Designing a minibinder against a Pseudonocardia WXG100 protein

The target is a WXG100 family type VII secretion target from Pseudonocardia.

Target sequence: MPELQPSTLRVDPDKIRSMISTYENAANRVYSILTDLNRRGRIEVPWAADRVSVEMTSHYNAQVFDGEYSTYAAIKKYESELRAVTRTLRDILAGYERTEAEAEAAVLAAGRPGGGS

Starting binder sequence: MSPAERRRRRRRLNRRIERALERIRELLRRLRRDSDPDEVLEELRRQVEEAMDLAIEAFEDVFEALRR

Co-folded model of the target and the binder:
Amino acid sequence: MPELQPSTLRVDPDKIRSMISTYENAANRVYSILTDLNRRGRIEVPWAADRVSVEMTSHYNAQVFDGEYSTYAAIKKYESELRAVTRTLRDILAGYERTEAEAEAAVLAAGRPGGGS
Amino acid sequence: MSPAERRRRRRRLNRRIERALERIRELLRRLRRDSDPDEVLEELRRQVEEAMDLAIEAFEDVFEALRR
């Protein structure tokens, strides 16, 4: 009679844990990409002292790093949303664990030995 | 590649990122409603793989621009 499974969460919590790990690892890898972009991709010293080289360096850094619509900002937002997925999945898992604890308590209460099981 | 072509490629990449994020948000909303959680989790796994491809593409786009 295997009828004591929790019925409120229909997904295997190990699949949720695996997905948390998957998204967390992805977010950490995106963070590493952002770190590499910031460290290695920024042109801090123009290749020449003339005004053209200085202005081209400034435009590049702004387009890649400093603007709201820069490549860096887009990837940073992506990292943030991947981490939000892990928070949502943790909330779902926590809800499952709470429901399972309640179901276990109910089973123990219903199965008290005084009842003649 | 010209500056105009580079700007257009970056905009397309940003739009792809935004669409991927919207799809992930929709999948999370469906997961909370629990209509078919195993299918939603499988799609979430596919979406993270696409997310990583986009991040790597953006990374490579920056360093390709630096070489020019």

All structures here are computed models of the complex, and all binding outcomes are predictions drawn from them, not measurements.

The first variant is Gln47Met/Val62His, in the binder's second helix. Gln47 only grazes target Tyr23, while Val62 rests against target Leu37, Val64 and Thr71. The predicted outcome is a loss of affinity relative to the starting design. No reliable pose emerges, but a polar histidine ring plausibly fits poorly in valine's largely hydrophobic niche.

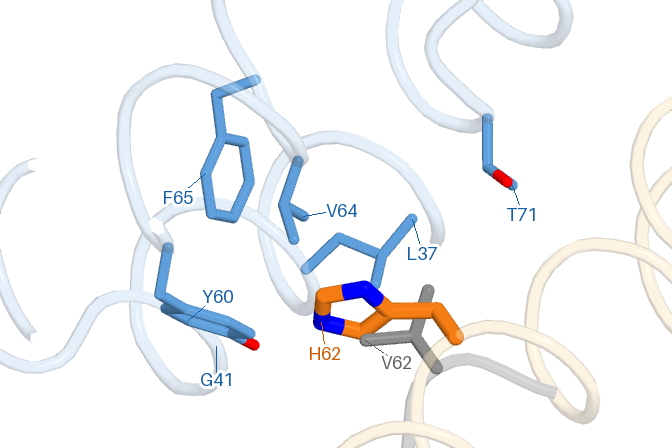
Val62His near target Leu37, Val64 and Thr71, with the old side chain gray, the new one orange and target residues blue. Throughout, dashed lines are the polar contacts of just the one model drawn; the discussion ignores those that don't recur across predictions.

In Leu44Phe/Leu66Pro, binder Leu44 starts against target Met19 and Tyr23, and Leu66 against target Gly41, Ile43 and Tyr60. The model suggests that this pair greatly hinders recognition. The binder cannot be placed with confidence. Proline may distort the helix end, and phenylalanine may crowd its site.

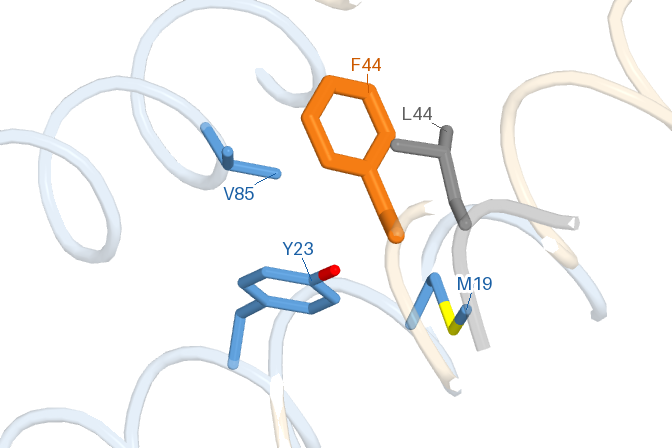
Leu44Phe beside target Met19, Tyr23 and Val85.

Next comes Leu28Lys/Asp38Glu. Leu28, in the binder's first helix, touches target Val85 and Thr88, and Asp38, in the second, forms a salt bridge with target Lys15. These edits seem favorable to predicted binding, and both carry forward into the best design so far. Lys28 keeps leucine's contacts, adds target Ala84 and forms a salt bridge with target Glu81. Glu38 keeps its bridge and also packs against Lys15. Lysine probably suits this spot because its carbon chain covers nonpolar surface while its tip reaches an acid, though either edit could supply the gain.

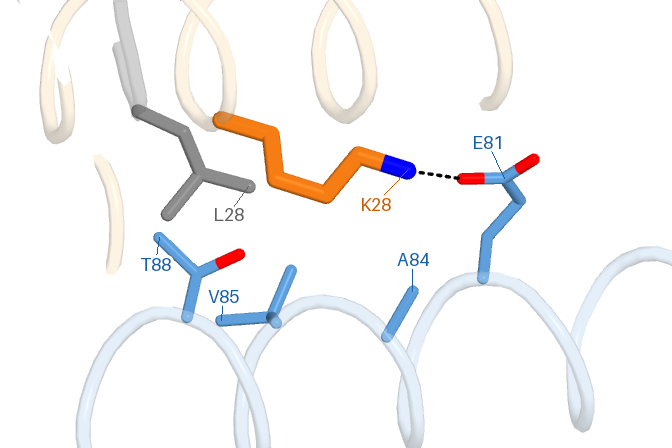
Leu28Lys among target Glu81, Ala84, Val85 and Thr88.

Arg10Gly/Leu21Gln/Leu54Val alters binder Arg10, which hydrogen-bonds to target Gln63, and two leucines that touch target Tyr78. Leu21 also meets target Lys77 and Glu81. This variant is likely to bind far less avidly than the best design so far. Its pose is uncertain, but glycine can destabilize a helix, and the other edits may weaken the hydrophobic cover over Tyr78.

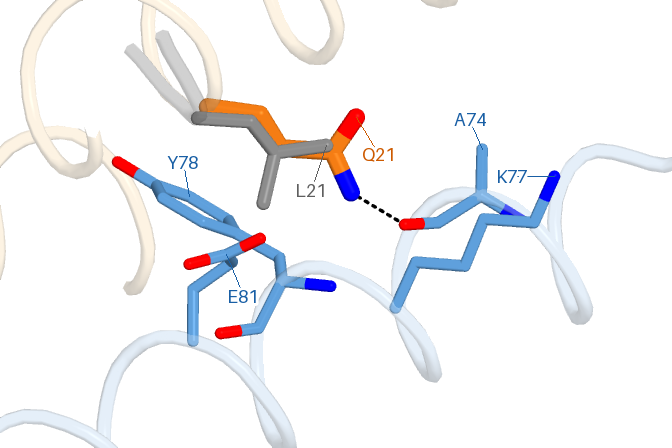
Leu21Gln near target Lys77, Tyr78 and Glu81.

In Ala20Leu/Glu38Lys/Phe63Glu, the outgoing residues touch target Tyr78, target Lys15, and target Leu37 and Arg40, respectively. In a word, the prediction is worse, and by a wide margin. With no dependable pose, the suspects are crowding at Tyr78, repulsion from Lys15 and a charge placed against Leu37.

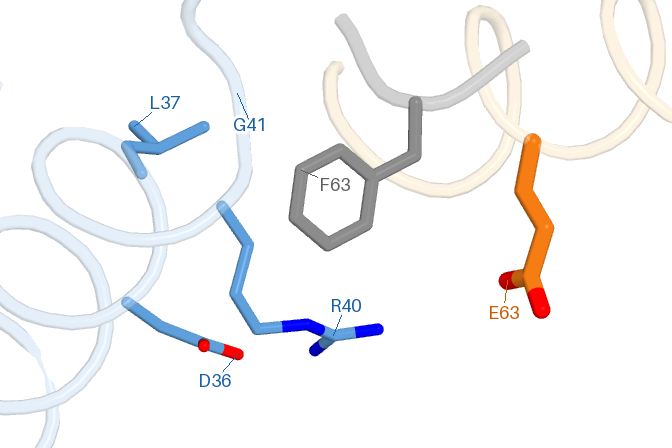
Phe63Glu near target Leu37 and Arg40, with the variant laid onto the earlier design's pose.

Lys28Val/Ala55Trp replaces the lysine paired with target Glu81 and an alanine just within reach of target Val30, Ile33 and Tyr78. The computed result is a large loss relative to the best design so far. The model settles on no clear arrangement. Valine cannot form the salt bridge, and tryptophan may overfill the space at position 55.

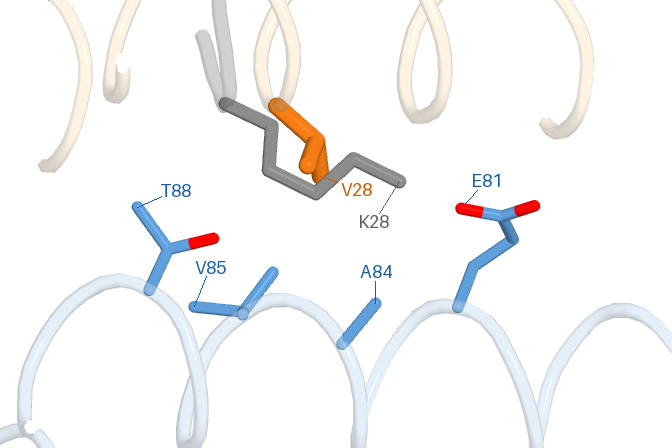
Lys28Val beside target Glu81, Val85 and Thr88.

In Arg32Val/Leu41Ile, binder Arg32 brushes target Thr88 and Leu41 lies against target Met19. The predicted outcome is a large loss of affinity. Val32 still brushes Thr88, and Ile41 keeps Met19 and adds target Val11, while binder Leu31 loses its packing on Thr88. These small shifts do not explain so large a drop.

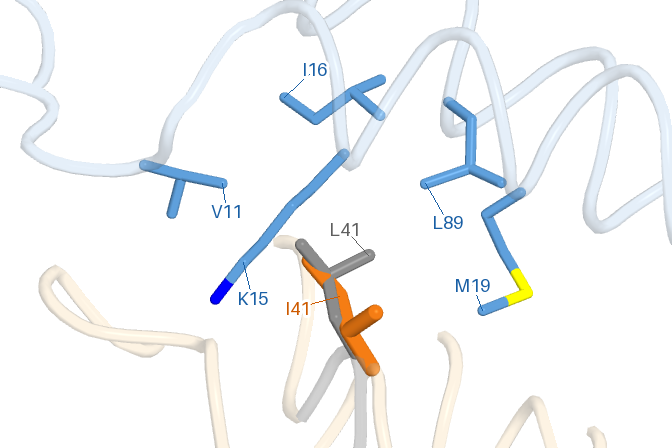
Leu41Ile near target Val11 and Met19.

Arg32Leu/Glu38Lys revisits the light contact with target Thr88 and the salt bridge to target Lys15. The model suggests that these edits severely hinder recognition. No trustworthy pose results. Both variants containing Lys38 have lost ground, consistent with repulsion from Lys15, although neither isolates that edit.

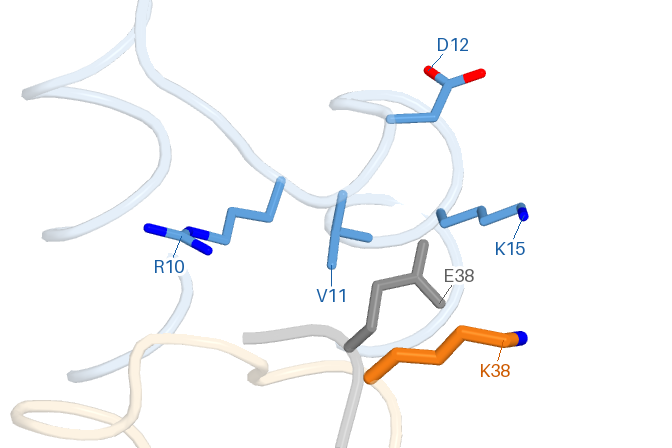
Glu38Lys near target Val11, Asp12 and Lys15.

Arg10Glu/Leu21Ile/Leu41Val changes the binder's hydrogen-bond partner for target Gln63, a leucine against target Lys77, Tyr78 and Glu81, and the leucine on target Met19. The combination seems strongly unfavorable to predicted binding. Its placement is unresolved. Like isoleucine, valine branches close to the backbone, which may suit position 41 less well than leucine's shape.

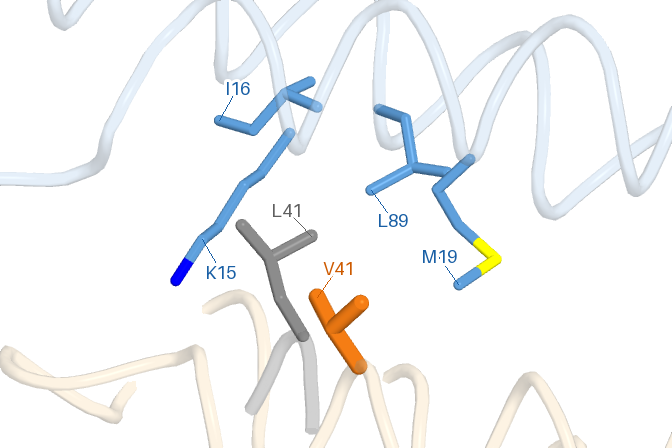
Leu41Val near target Ile16, Met19 and Leu89.

In Ile17Glu/Glu38Asp/Ala65Lys, binder Ile17 sits against target Ala74 and Tyr78, Glu38 pairs with target Lys15, and Ala65 has no lasting contact. This variant is expected to bind much less avidly than the best design so far, and it has no convincing pose. Since the starting design accommodates Asp38, the likelier culprit is a charge at hydrophobic position 17.

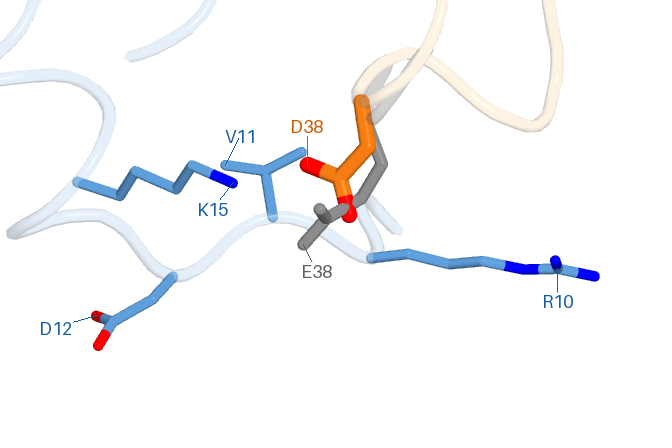
Glu38Asp near target Val11 and Lys15.

Leu31Gln/Glu38Tyr/Phe59Val involves binder Leu31, against target Thr88, Leu89 and Ile92; Glu38, paired with target Lys15; and Phe59, against target Ile33, Asp36 and Leu37. The prediction, in brief, is much worse. The model cannot seat the binder reliably. A polar residue at 31 and the loss of the acid at 38 could each contribute, leaving the effect of Val59 unknown.

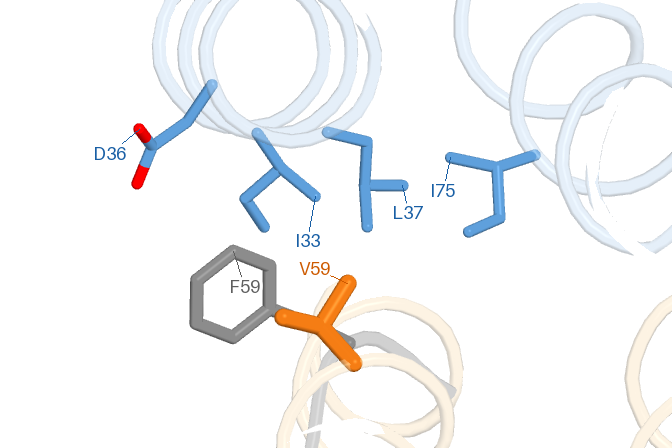
Phe59Val near target Ile33, Asp36 and Leu37, with the variant laid onto the earlier design's pose.

Lys28Leu/Ala55Leu/Val62His changes the partner of target Glu81, the alanine near target Ile33 and Tyr78, and the valine against target Leu37 and Val64. The computed result falls far below the best design so far, with no settled pose. Leu28 cannot bridge to Glu81, His62 again accompanies a loss, and leucine may be too large at 55.

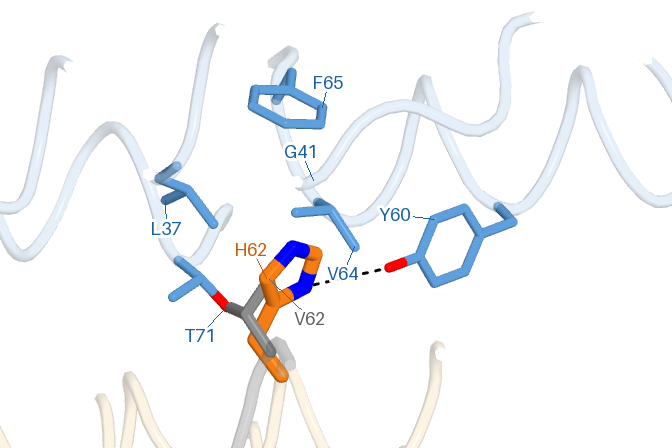
Val62His near target Leu37, Tyr60 and Val64.

In Arg32Leu/Glu50Asp/Ala58Gly, the first two binder residues only skim target Thr88 and Tyr78, respectively, and Ala58 packs against target Ile75. The predicted outcome is a steep loss of affinity. The pose is in doubt, but glycine removes the methyl group facing Ile75, and both glycine and aspartate form helices less readily than the residues they replace.

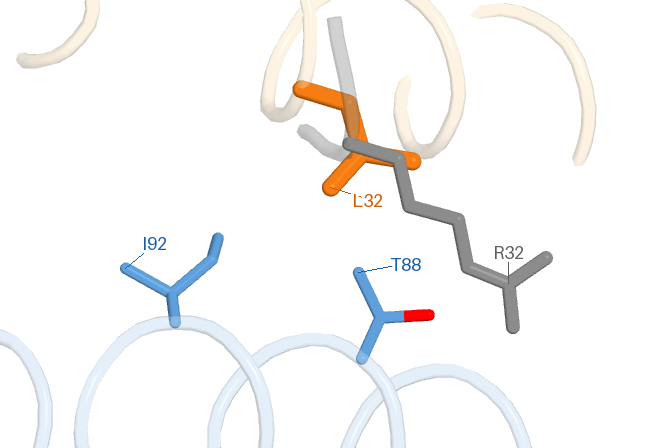
Arg32Leu beside target Thr88 and Ile92.

Leu31Glu/Phe63Gly/Leu66Ile edits contacts at both ends of the binder: Leu31 with target Thr88, Leu89 and Ile92, Phe63 with target Leu37 and Arg40, and Leu66 with target Gly41, Ile43 and Tyr60. The model suggests sharply impaired recognition. It finds no credible pose, perhaps because one hydrophobic contact becomes charged while another loses its side chain.

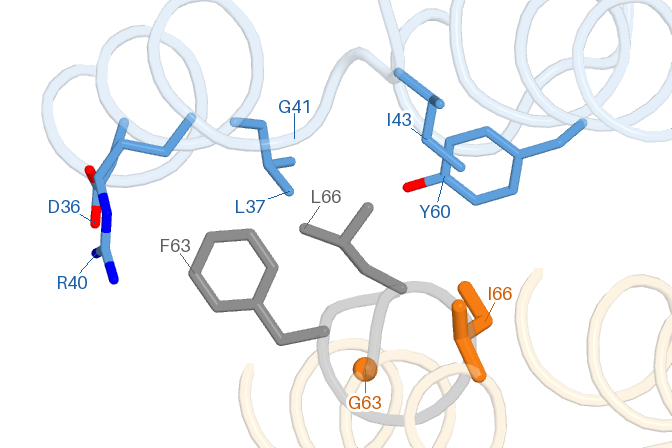
Leu66Ile and Phe63Gly near target Leu37, Arg40, Ile43 and Tyr60, with the variant laid onto the earlier design's pose.

In Ser35Arg/Leu41Phe/Ala51Ile, binder Ser35 is a loop residue without a consistent contact, Leu41 touches target Met19, and Ala51 touches target Tyr78. These edits appear highly unfavorable to predicted binding. No firm pose is available, but the added bulk at 41 and 51 may hold the second helix off the target.

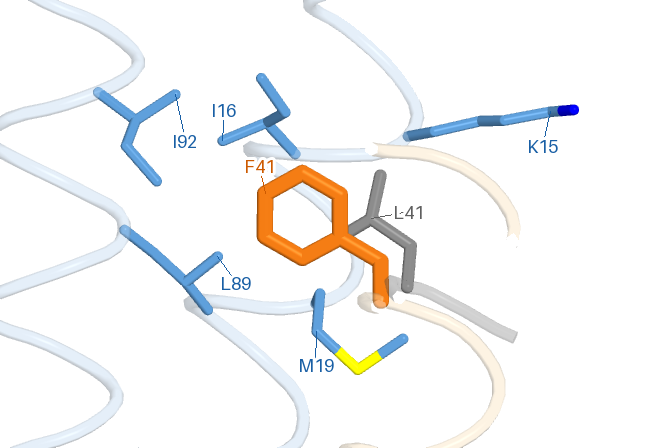
Leu41Phe near target Met19, Leu89 and Ile92, with the variant laid onto the earlier design's pose.

Val48Arg/Ala55Val/Phe59Val runs along the binder's second helix. Val48 touches target Tyr23, Ala55 lies loosely by target Val30, Ile33 and Tyr78, and Phe59 covers target Ile33, Asp36 and Leu37. This variant is likely to bind far more avidly than the best design so far, and all three edits carry forward. Arg48 keeps Tyr23, reaches target Leu82 and hydrogen-bonds to the backbone of Tyr78. Val55 packs against target Ile33, Ile75 and Tyr78, while Val59 makes only glancing contact. Binder Arg7 and Arg10 gain contacts around target Gln63, though a few others disappear.

Valine may fill a gap at 55 that leucine and tryptophan overfill, and shrinking residue 59 may let the helix settle. No edit can be credited alone, but Phe59Val also appeared in an earlier losing variant, a reminder that a combination's outcome need not describe each member.

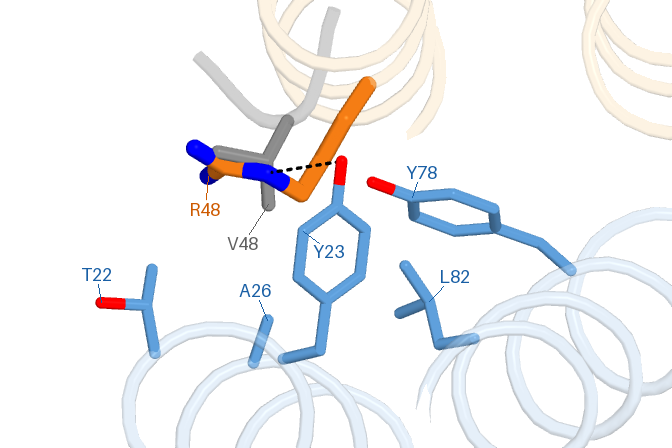
Val48Arg among target Tyr23, Tyr78 and Leu82.

In Arg10Ile/Leu21Val, binder Arg10 now hydrogen-bonds to target Gln63 and packs against it and Val64, while Leu21 touches target Lys77 and Tyr78. In a word, the prediction is neutral, so neither edit is kept. Ile10 still touches Gln63 without the hydrogen bond, and Val21 keeps leucine's partners and adds target Glu81. That hydrogen bond looks dispensable here, so its loss alone may not explain the earlier drops involving position 10.

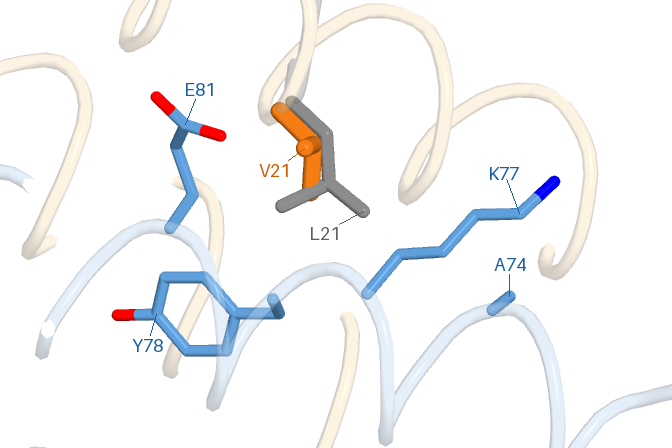
Leu21Val near target Lys77, Tyr78 and Glu81.

Asn14Ala/Ala51Gly trims an asparagine hydrogen-bonded to target Thr71 and an alanine against target Tyr78. The computed result is parity with the best design so far, which stays unchanged. Both new residues make only faint contact. Binder Ile17 gains packing on target Ile75 and Tyr78, which may offset these and other lost contacts.

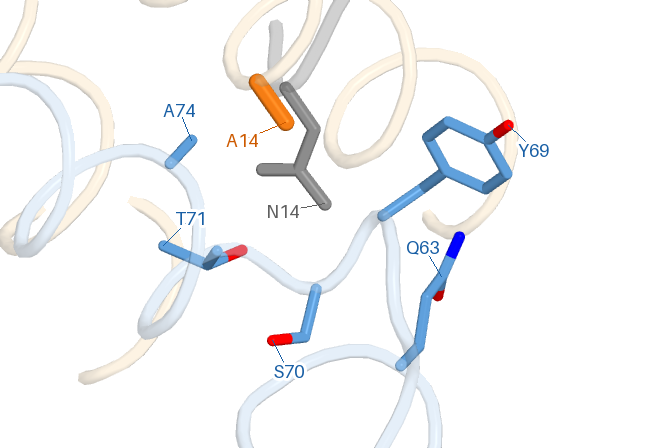
Asn14Ala near target Tyr69, Ser70, Thr71 and Ala74.

In Arg10His/Leu44Val/Val62Trp, binder Arg10 meets target Gln63 and Val64, Leu44 meets target Tyr23 and Val85, and Val62 meets target Leu37, Tyr60 and Val64. The predicted outcome is a large loss of affinity, with no well-defined pose. Tryptophan, like histidine, may be too bulky at 62, and valine may fall short at 44.

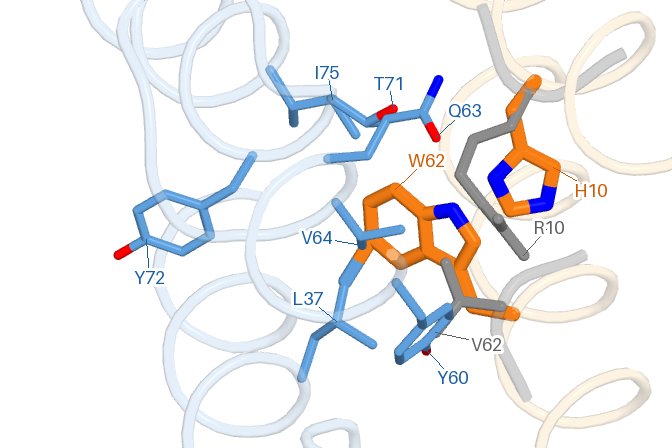
Val62Trp and Arg10His near target Leu37, Tyr60, Gln63 and Val64.

The best design overall carries Leu28Lys/Asp38Glu/Val48Arg/Ala55Val/Phe59Val. It is predicted to bind far better than the starting design, and its modeled interface is confident.

Final binder sequence: MSPAERRRRRRRLNRRIERALERIRELKRRLRRDSDPEEVLEELRRQREEAMDLVIEAVEDVFEALRR

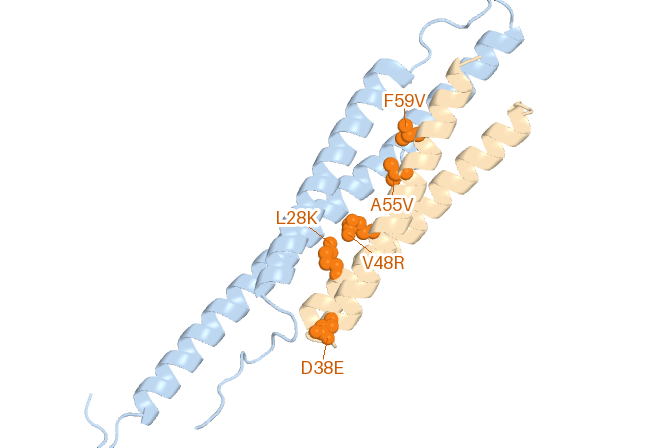
The whole final complex, with the target pale blue, the binder pale orange and side chains that differ from the start as orange spheres.

The predictions favor two intact helices with closely fitted hydrophobic side chains. At the center, binder Leu21, Ile24, Ala51, Met52 and Val55 surround target Tyr78, with Ile17 nearby on target Ala74 and Arg48 reaching the Tyr78 backbone. At one end, leucines at binder positions 31, 41 and 44 cover target Ile92, Met19 and Tyr23, respectively. At the other, binder Val62, Phe63 and Leu66 cover the patch formed by target Leu37, Ile43 and Tyr60. Valine at both 55 and 59 belongs to the best combination.

Around this core, the predictions favor long basic residues at binder positions 25 and 28, facing target Glu81. They also favor an acid at 38 and arginine at 32, although the final model shows Glu38 against target Val11 without its earlier salt bridge. Positions 10, 14, 21 and 51 tolerate certain smaller residues. The changes to avoid, all inferred from combined edits, are polar or charged residues at 17, 31 and 63, large side chains at 55 and 62, replacements for the leucines at 41 and 44, lysine at 38 and proline within a helix.